A glutamate on a helix of the target, an Mtc1 family protein from Actinomycetes, sat between an arginine and a tyrosine of the starting antibody Fv. All structures and binding outcomes here were estimated by computation, and none has been measured.

Target, possibly one domain of the protein: MAWTWRFEKSDGTETEPALTPDEFTTQGDAESWIGEFWKELLEGGAEQVTLFEDATKIYGPMSLQAD

Starting Fv: VH: QVQLQESGPGLVKPSETLSLTCTVSGGSISSDYYRWGWIRQPPGKGLEWIGSIFYRGTAYYNPSLKSRVTISVDTSKNQFSLKMNSMTAADTAVYYCARAAFYESDNGDYVLNYYIDYWGQGTLVTVSS VL: QSALTQPPSVSGAPGQRVAISCTGSSASIGAHTYVHWYQQLPRTAPKLLIYGNNQRPSGVPDRFSGSQSGTSASLVITGLQPEDEADYFCQSYKFPGMTYVFGTGTKVTVL

Modelled complex:
Amino acid sequence: MAWTWRFEKSDGTETEPALTPDEFTTQGDAESWIGEFWKELLEGGAEQVTLFEDATKIYGPMSLQAD
Amino acid sequence: QVQLQESGPGLVKPSETLSLTCTVSGGSISSDYYRWGWIRQPPGKGLEWIGSIFYRGTAYYNPSLKSRVTISVDTSKNQFSLKMNSMTAADTAVYYCARAAFYESDNGDYVLNYYIDYWGQGTLVTVSS
Amino acid sequence: QSALTQPPSVSGAPGQRVAISCTGSSASIGAHTYVHWYQQLPRTAPKLLIYGNNQRPSGVPDRFSGSQSGTSASLVITGLQPEDEADYFCQSYKFPGMTYVFGTGTKVTVL
């Protein structure tokens, strides 16, 4: 099982992230990663993120914009 | 049933460092589902989240406290800890450790959300010269 | 600061209905957010009362109910009992920042 992030513009269009994460082996590690790097991802053009376990959506999209 | 117990000194001198430990029993701290947190309450006042930690080591902090707070975990002892530097009288409060659970919606609304399902008893920390 | 706003106090006679509001910004309470409630009896630790806006944990009487609409959430106590005299806190969770945001607290007094 692998947890992965999908990076999007606010309109849902998929975008290439400023940082390319590996697959995560736990949901908690994926959350730790996004919590650490969300500002750099936002500066690099990602505006929202969605978490998947394999092909199953776990949660999102969640805005990286603080307001 | 999980239980959380705070331990540490009840009296701290101004400018010194508070060190508290939460011992988790009846369950494992090494959980992908739970997060482990510290919350404080000055006497007669409301609740303030200090920070939380995932057992693999990543912590998040209240921005107003971040510069002087460290939360850590020791999985071999089933414990997590709080250090808060530069204590002042304004930091006098009851300090709670807590377990946070991921909220799973049953209606298909998938969002990141945590709530506190267990609280420790709390320990009063007084900052006095 | 981003604390959720609650009335400082509400009161009611035994058997009456009281409601506690919890209001935040759209960043704190809005679409796809969930509000949780804690009861703190005098001189005790808080305990979970309501989670996910309206879910009651085992052991919480059905006279406690919760709801959320727009940027506001509400806790309702019907059939008010003397043992309901306590402080009540709402809480939301915020991304980005992984932040727990508590309400200012409401003291319920049973007359």

Numbering runs sequentially along each chain. That glutamate was target E31, on the helix spanning Q27 to W38, and beside it lay a more hydrophobic stretch including target Y59, M62 and L64. Each step mutated the best design so far, called the reference.

## Step 1: Heavy-chain L112V, light-chain F95M

Against the reference, heavy-chain L112V with light-chain F95M likely lost heavily on binding. L112 had rested on target Y59 and M62, while F95 reached target I34, V49 and M62 through L64. The mutant could not be placed reliably. A shorter branched side chain and a flexible replacement for the ring may have fitted this surface poorly, but their effects could not be separated.

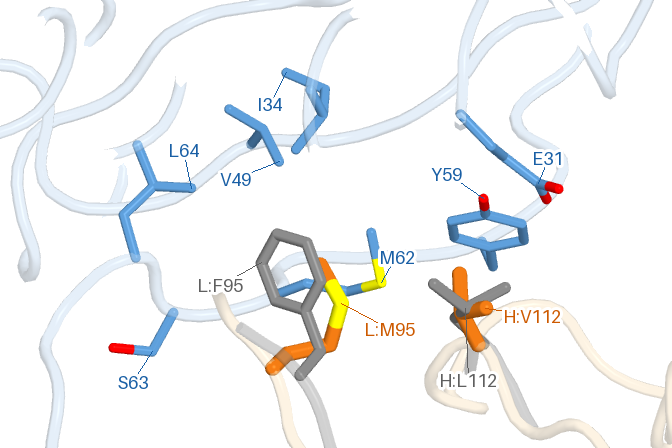
Light-chain F95M and heavy-chain L112V, old side chains gray and new ones orange, with target I34, Y59, M62 and L64 in blue. Dashes in these pictures mark polar contacts in a single prediction; the text follows the consensus of the predictions, so the two can differ.

## Step 2: Heavy-chain R56P and Y110L

Modeling suggested that, upon heavy-chain R56P and Y110L, the binder roughly retained its affinity. Proline gave up the salt bridge to target D29 and touched T26 instead. Leucine kept the backbone hydrogen bond to target G60, which needs no particular side chain. New contacts from light-chain M98 to target E31 and I34 may have offset the losses. The reference stayed unchanged.

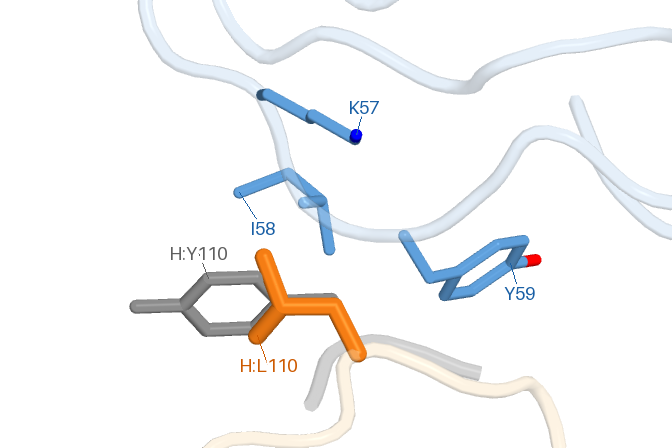
Heavy-chain Y110L beside target K57, I58 and Y59.

## Step 3: Heavy-chain F54Y and T58S

The predicted affinity conferred by heavy-chain F54Y and T58S exceeded that of the reference. Tyrosine kept the ring against target G28 and D29 and added a hydrogen bond to T26. Serine hydrogen-bonded to target S32, where threonine had only packed. Either could have helped on this polar end of the helix, and both were carried forward.

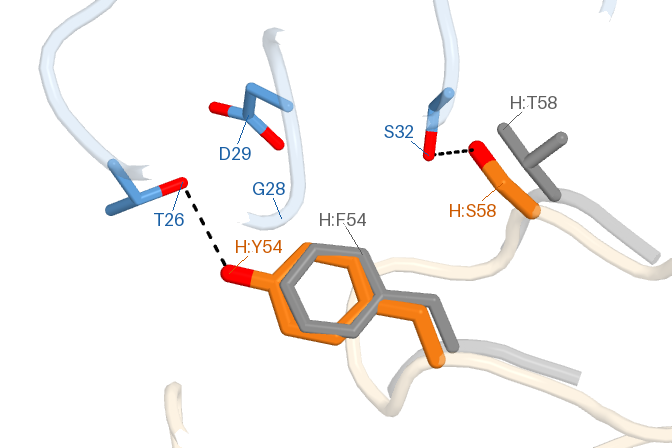
Heavy-chain F54Y and T58S with target T26, G28, D29 and S32.

## Step 4: Heavy-chain R35F and Y114F

Heavy-chain R35F with Y114F appeared strongly detrimental to predicted binding. R35 had formed a salt bridge with target E31, and Y114 had hydrogen-bonded to it. Both phenylalanines only grazed the target. Covering a carboxylate while removing its polar partners is costly, which probably explained the drop.

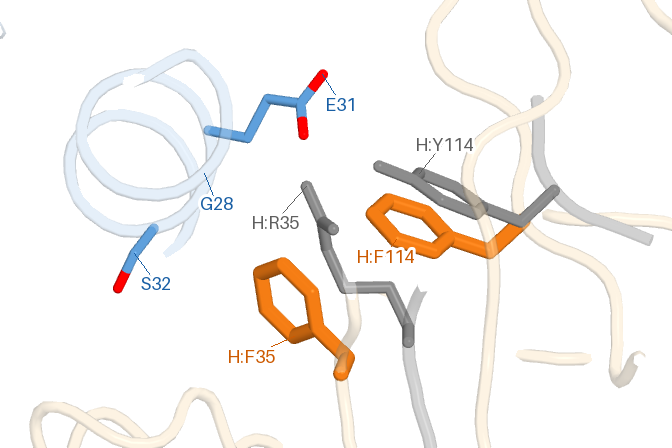
Heavy-chain R35F and Y114F around target G28, E31 and S32.

## Step 5: Heavy-chain L112P, light-chain P96K

Heavy-chain L112P with light-chain P96K likely lost to the reference on binding. P112 still touched target Y59 and M62 but no longer E31, and heavy-chain Y110 lost its backbone bond to target G60. K96 traded contact with target A66 for hydrogen bonds to the backbone of L64 and Q65. Proline may have distorted CDR-H3, though this step alone could not assign blame.

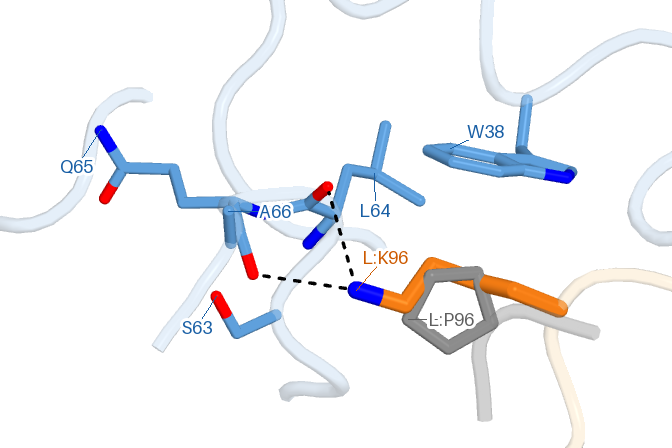
Light-chain P96K near target W38, L64, Q65 and A66.

## Step 6: Heavy-chain G108S, light-chain F95A

Upon heavy-chain G108S and light-chain F95A, the modeled binder lost affinity. Serine engaged target K57 and the G60 backbone, which glycine had only brushed. Alanine, however, kept just target M62 from the ring's contacts with I34, V49, M62 and L64. That lost hydrophobic packing seemed the likelier cause.

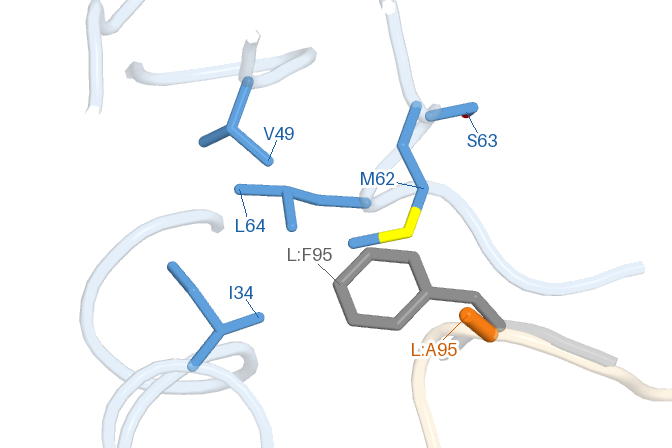
Light-chain F95A with target I34, V49, M62 and L64.

## Step 7: Light-chain P96Y

The computed affinity with light-chain P96Y trailed far behind the reference. Proline had nestled against target W38, L64 and A66, whereas the mutant gave no dependable bound arrangement. A bulky, rigid ring may not have fitted there, but no new contacts were available to confirm that.

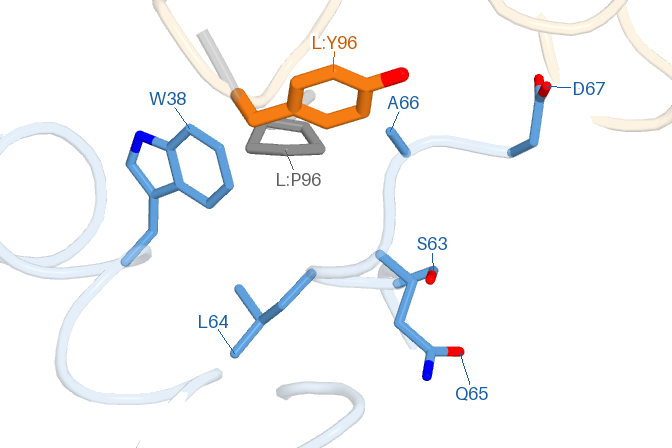
Light-chain P96Y beside target W38, L64 and A66.

## Step 8: Heavy-chain Y54F and L112F

Heavy-chain Y54F with L112F appeared very harmful to modeled binding. F54 lost the hydrogen bond to target T26. F112 kept leucine's contacts and also reached target W5 and I34, but heavy-chain Y110 lost its bond to target G60, and light-chain F95 left target V49. The larger ring may have made its extra contacts by displacing its neighbors.

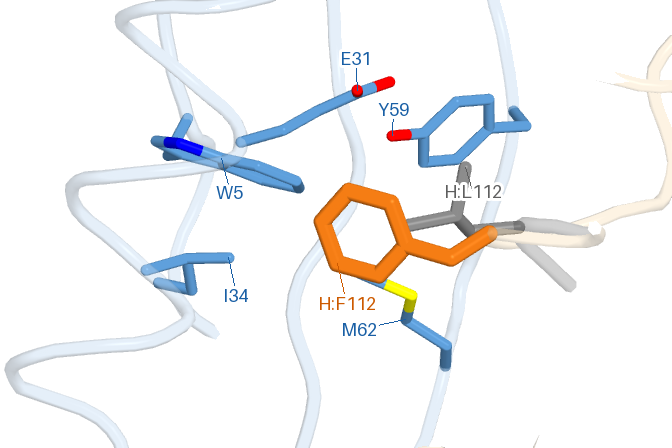
Heavy-chain L112F among target W5, E31, I34, Y59 and M62.

## Step 9: Light-chain F95S

Against the reference, light-chain F95S likely lost on binding by a wide margin. A small polar side chain replaced the ring lying on target I34, V49, M62 and L64, and no convincing complex emerged. As a lone mutation, it supported the inference that this patch needed a large hydrophobic partner.

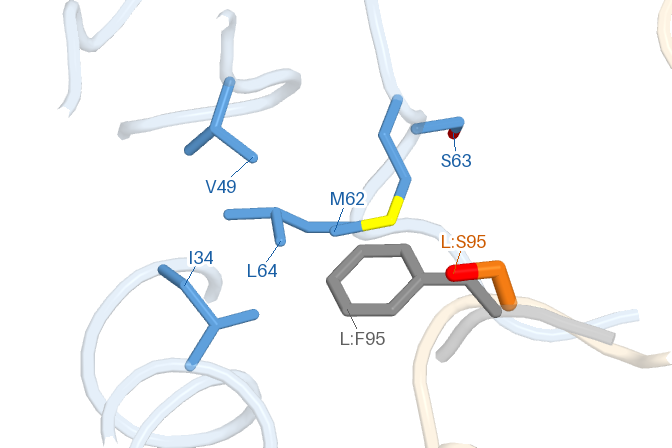
Light-chain F95S facing target I34, V49, M62 and L64.

## Step 10: Heavy-chain L112N

Modeling suggested that heavy-chain L112N cost the binder much of its affinity. Asparagine still touched target Y59 and M62, but the E31 contact went, as did the bond from heavy-chain Y110 to target G60. Since asparagine is close to leucine in size, burying its polar amide against hydrophobic residues was a plausible penalty.

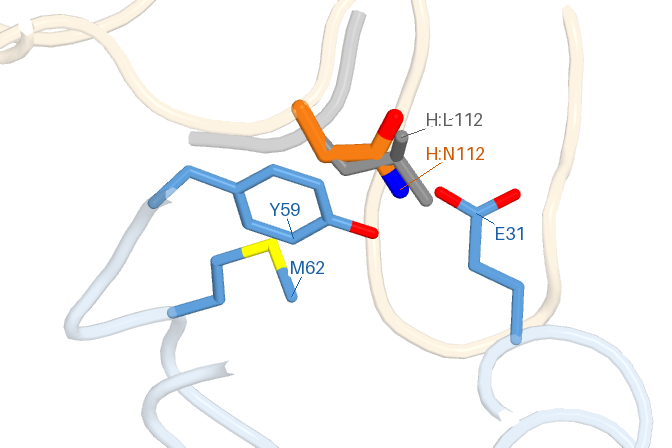
Heavy-chain L112N with target E31, Y59 and M62.

## Step 11: Heavy-chain Y114N

The expected affinity with heavy-chain Y114N fell far below that of the reference. Tyrosine had both leaned on target E31 and hydrogen-bonded to it. The mutant's placement was uncertain, but asparagine was probably too short to do either job, even though it can donate hydrogen bonds.

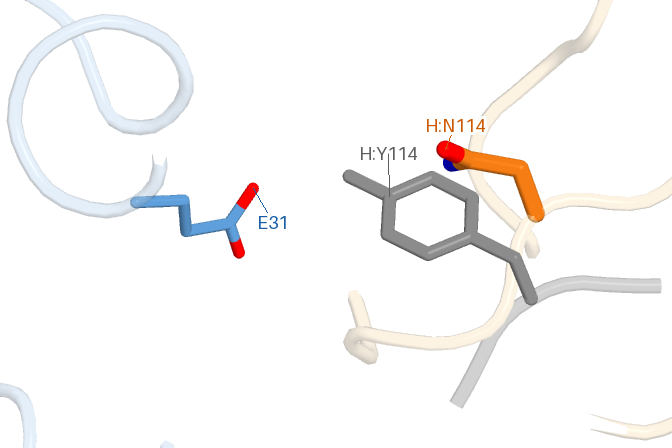
Heavy-chain Y114N beside target E31.

## Step 12: Heavy-chain Y54T and Y110G

Heavy-chain Y54T with Y110G appeared detrimental to predicted binding. Threonine stayed on target G28 and hydrogen-bonded to D29 but lost the bond to T26. G110 kept the backbone bond to target G60. New hydrogen bonds nearby did not compensate, perhaps because ring packing was lost or glycine loosened CDR-H3.

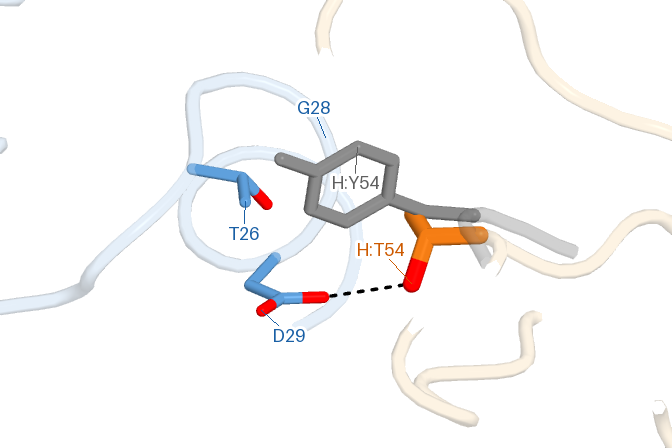
Heavy-chain Y54T near target T26, G28 and D29, with the old binder laid onto the new pose.

## Step 13: Heavy-chain Y60F

Against the reference, heavy-chain Y60F likely won on binding. Tyrosine had hydrogen-bonded to the backbone of target S32 and touched G35. Phenylalanine lay against both, and light-chain M98 also gained contact with target G35. The hydroxyl's bond may not have repaid the cost of stripping away its water. Y60F joined the reference.

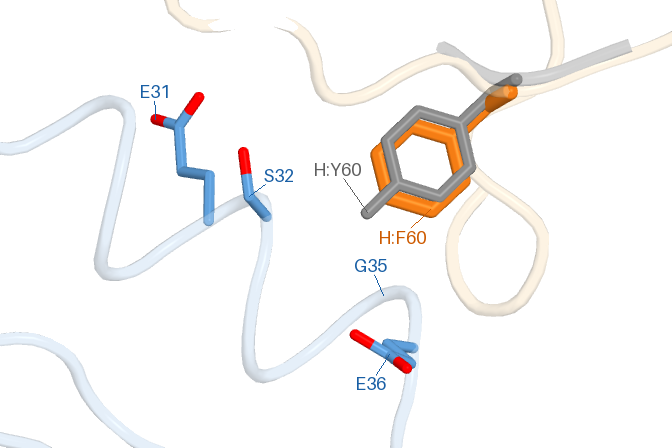
Heavy-chain Y60F with target E31, S32, G35 and E36.

## Step 14: Heavy-chain V111G

Upon heavy-chain V111G, the modeled binder lost a great deal of affinity. Valine had pressed against target M62, while glycine scarcely reached it, and heavy-chain Y114 stopped packing against target E31. Removing the side chain probably both uncovered the methionine and made the loop less ordered.

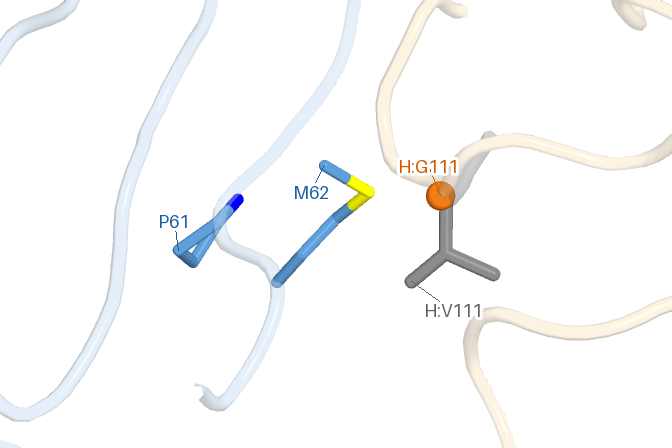
Heavy-chain V111G beside target P61 and M62.

## Step 15: Light-chain P96K

The predicted affinity conferred by light-chain P96K about equaled that of the reference. Lysine kept proline's contacts with target W38 and L64, bonded to the L64 and Q65 backbone, and formed a salt bridge with D67. Losses elsewhere, including the bridge from heavy-chain R35 to target E31, may have canceled these gains. The reference was kept, and the tie pointed toward L112P as the trouble in step 5.

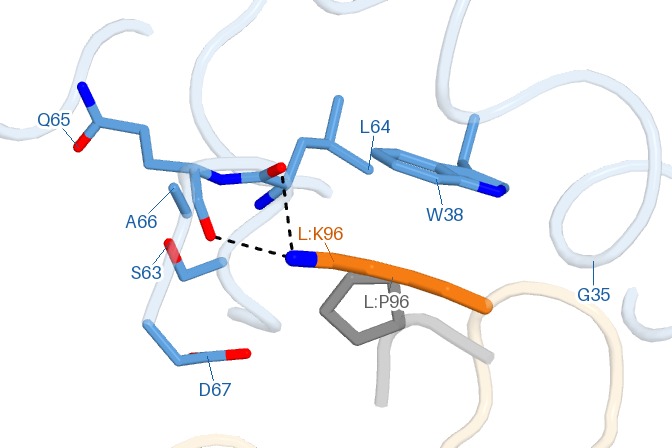
Light-chain P96K with target W38, L64, Q65 and D67.

## Step 16: Heavy-chain Y54V and R56H

Heavy-chain Y54V with R56H appeared severely detrimental to computed binding. Valine touched only target G28, losing T26 and D29, and histidine replaced the salt bridge to D29 with a hydrogen bond. Because losing R56 had been tolerated in step 2, the missing tyrosine may have mattered more, though neither mutation was isolated.

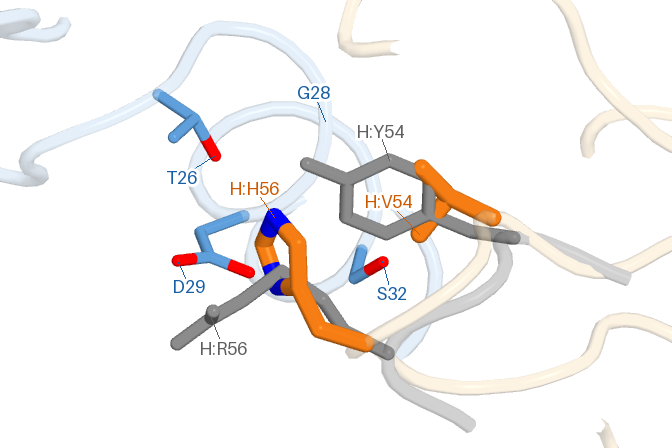
Heavy-chain Y54V and R56H near target T26, G28, D29 and S32.

## Step 17: Heavy-chain F102R, light-chain P96K

Heavy-chain F102R with light-chain P96K likely beat the reference on binding. F102 had rested on target Y59, whereas arginine lay along Q27 and formed a salt bridge with E31. Heavy-chain R35 exchanged its own bridge for hydrogen bonds to target G28 and S32, and K96 again bonded to the backbone of target L64 and Q65. Since P96K alone had tied, the gain probably came from R102 supplying a charged partner for E31, alone or in concert with the lysine. Both mutations were carried forward.

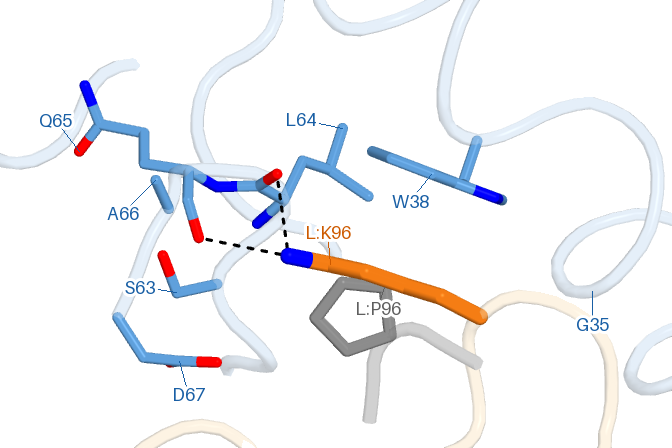
Light-chain P96K beside target G35, W38, L64 and Q65.

## Step 18: Heavy-chain R56S, light-chain S28L

Modeling suggested that, upon heavy-chain R56S and light-chain S28L, the binder lost affinity. Arginine had contacted target T26 and paired with D29, while serine only skimmed T26. Light-chain position 28 had no consistent target contact either way, but nearby S26 lost its bond to the target D67 backbone. The missing salt bridge was the most direct explanation, although an indirect effect of S28L remained possible.

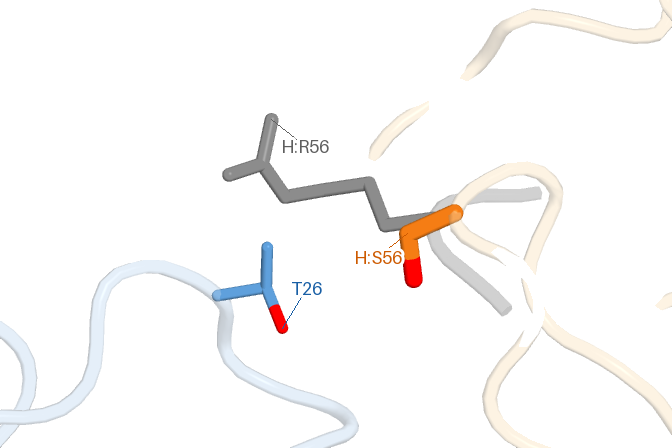
Heavy-chain R56S near target T26, with the old binder laid onto the new pose.

## The final design and what the predictions favored

The best design came from step 17 and was predicted to bind far better than the start. It carried heavy-chain F54Y, T58S, Y60F and F102R, plus light-chain P96K.

Final Fv: VH: QVQLQESGPGLVKPSETLSLTCTVSGGSISSDYYRWGWIRQPPGKGLEWIGSIYYRGSAFYNPSLKSRVTISVDTSKNQFSLKMNSMTAADTAVYYCARAARYESDNGDYVLNYYIDYWGQGTLVTVSS VL: QSALTQPPSVSGAPGQRVAISCTGSSASIGAHTYVHWYQQLPRTAPKLLIYGNNQRPSGVPDRFSGSQSGTSASLVITGLQPEDEADYFCQSYKFKGMTYVFGTGTKVTVL

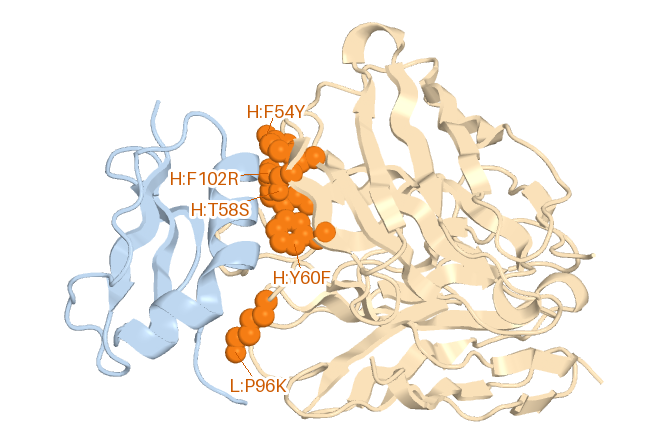
The whole final complex, with the target pale blue, the binder pale orange and side chains that differ from the start as orange spheres.

Along the target helix, the predictions favored positive charges and hydrogen-bond donors with enough reach: heavy-chain R102 and Y114 for target E31, R35 for target G28 and S32, and, less strictly, R56 for target D29. They also favored heavy-chain Y54 and S58 as a pair, bonding to target T26 and S32, and a plain phenyl ring at heavy-chain 60 over target G35.

Around target Y59, M62 and L64, they favored closely fitted hydrophobic side chains, namely heavy-chain V111 and L112 and light-chain F95. Light-chain 96 accepted proline or lysine but not tyrosine. They argued against shrinking heavy-chain Y54, V111 or Y114 or light-chain F95, changing the size or polarity of heavy-chain L112, and leaving target E31 without polar partners.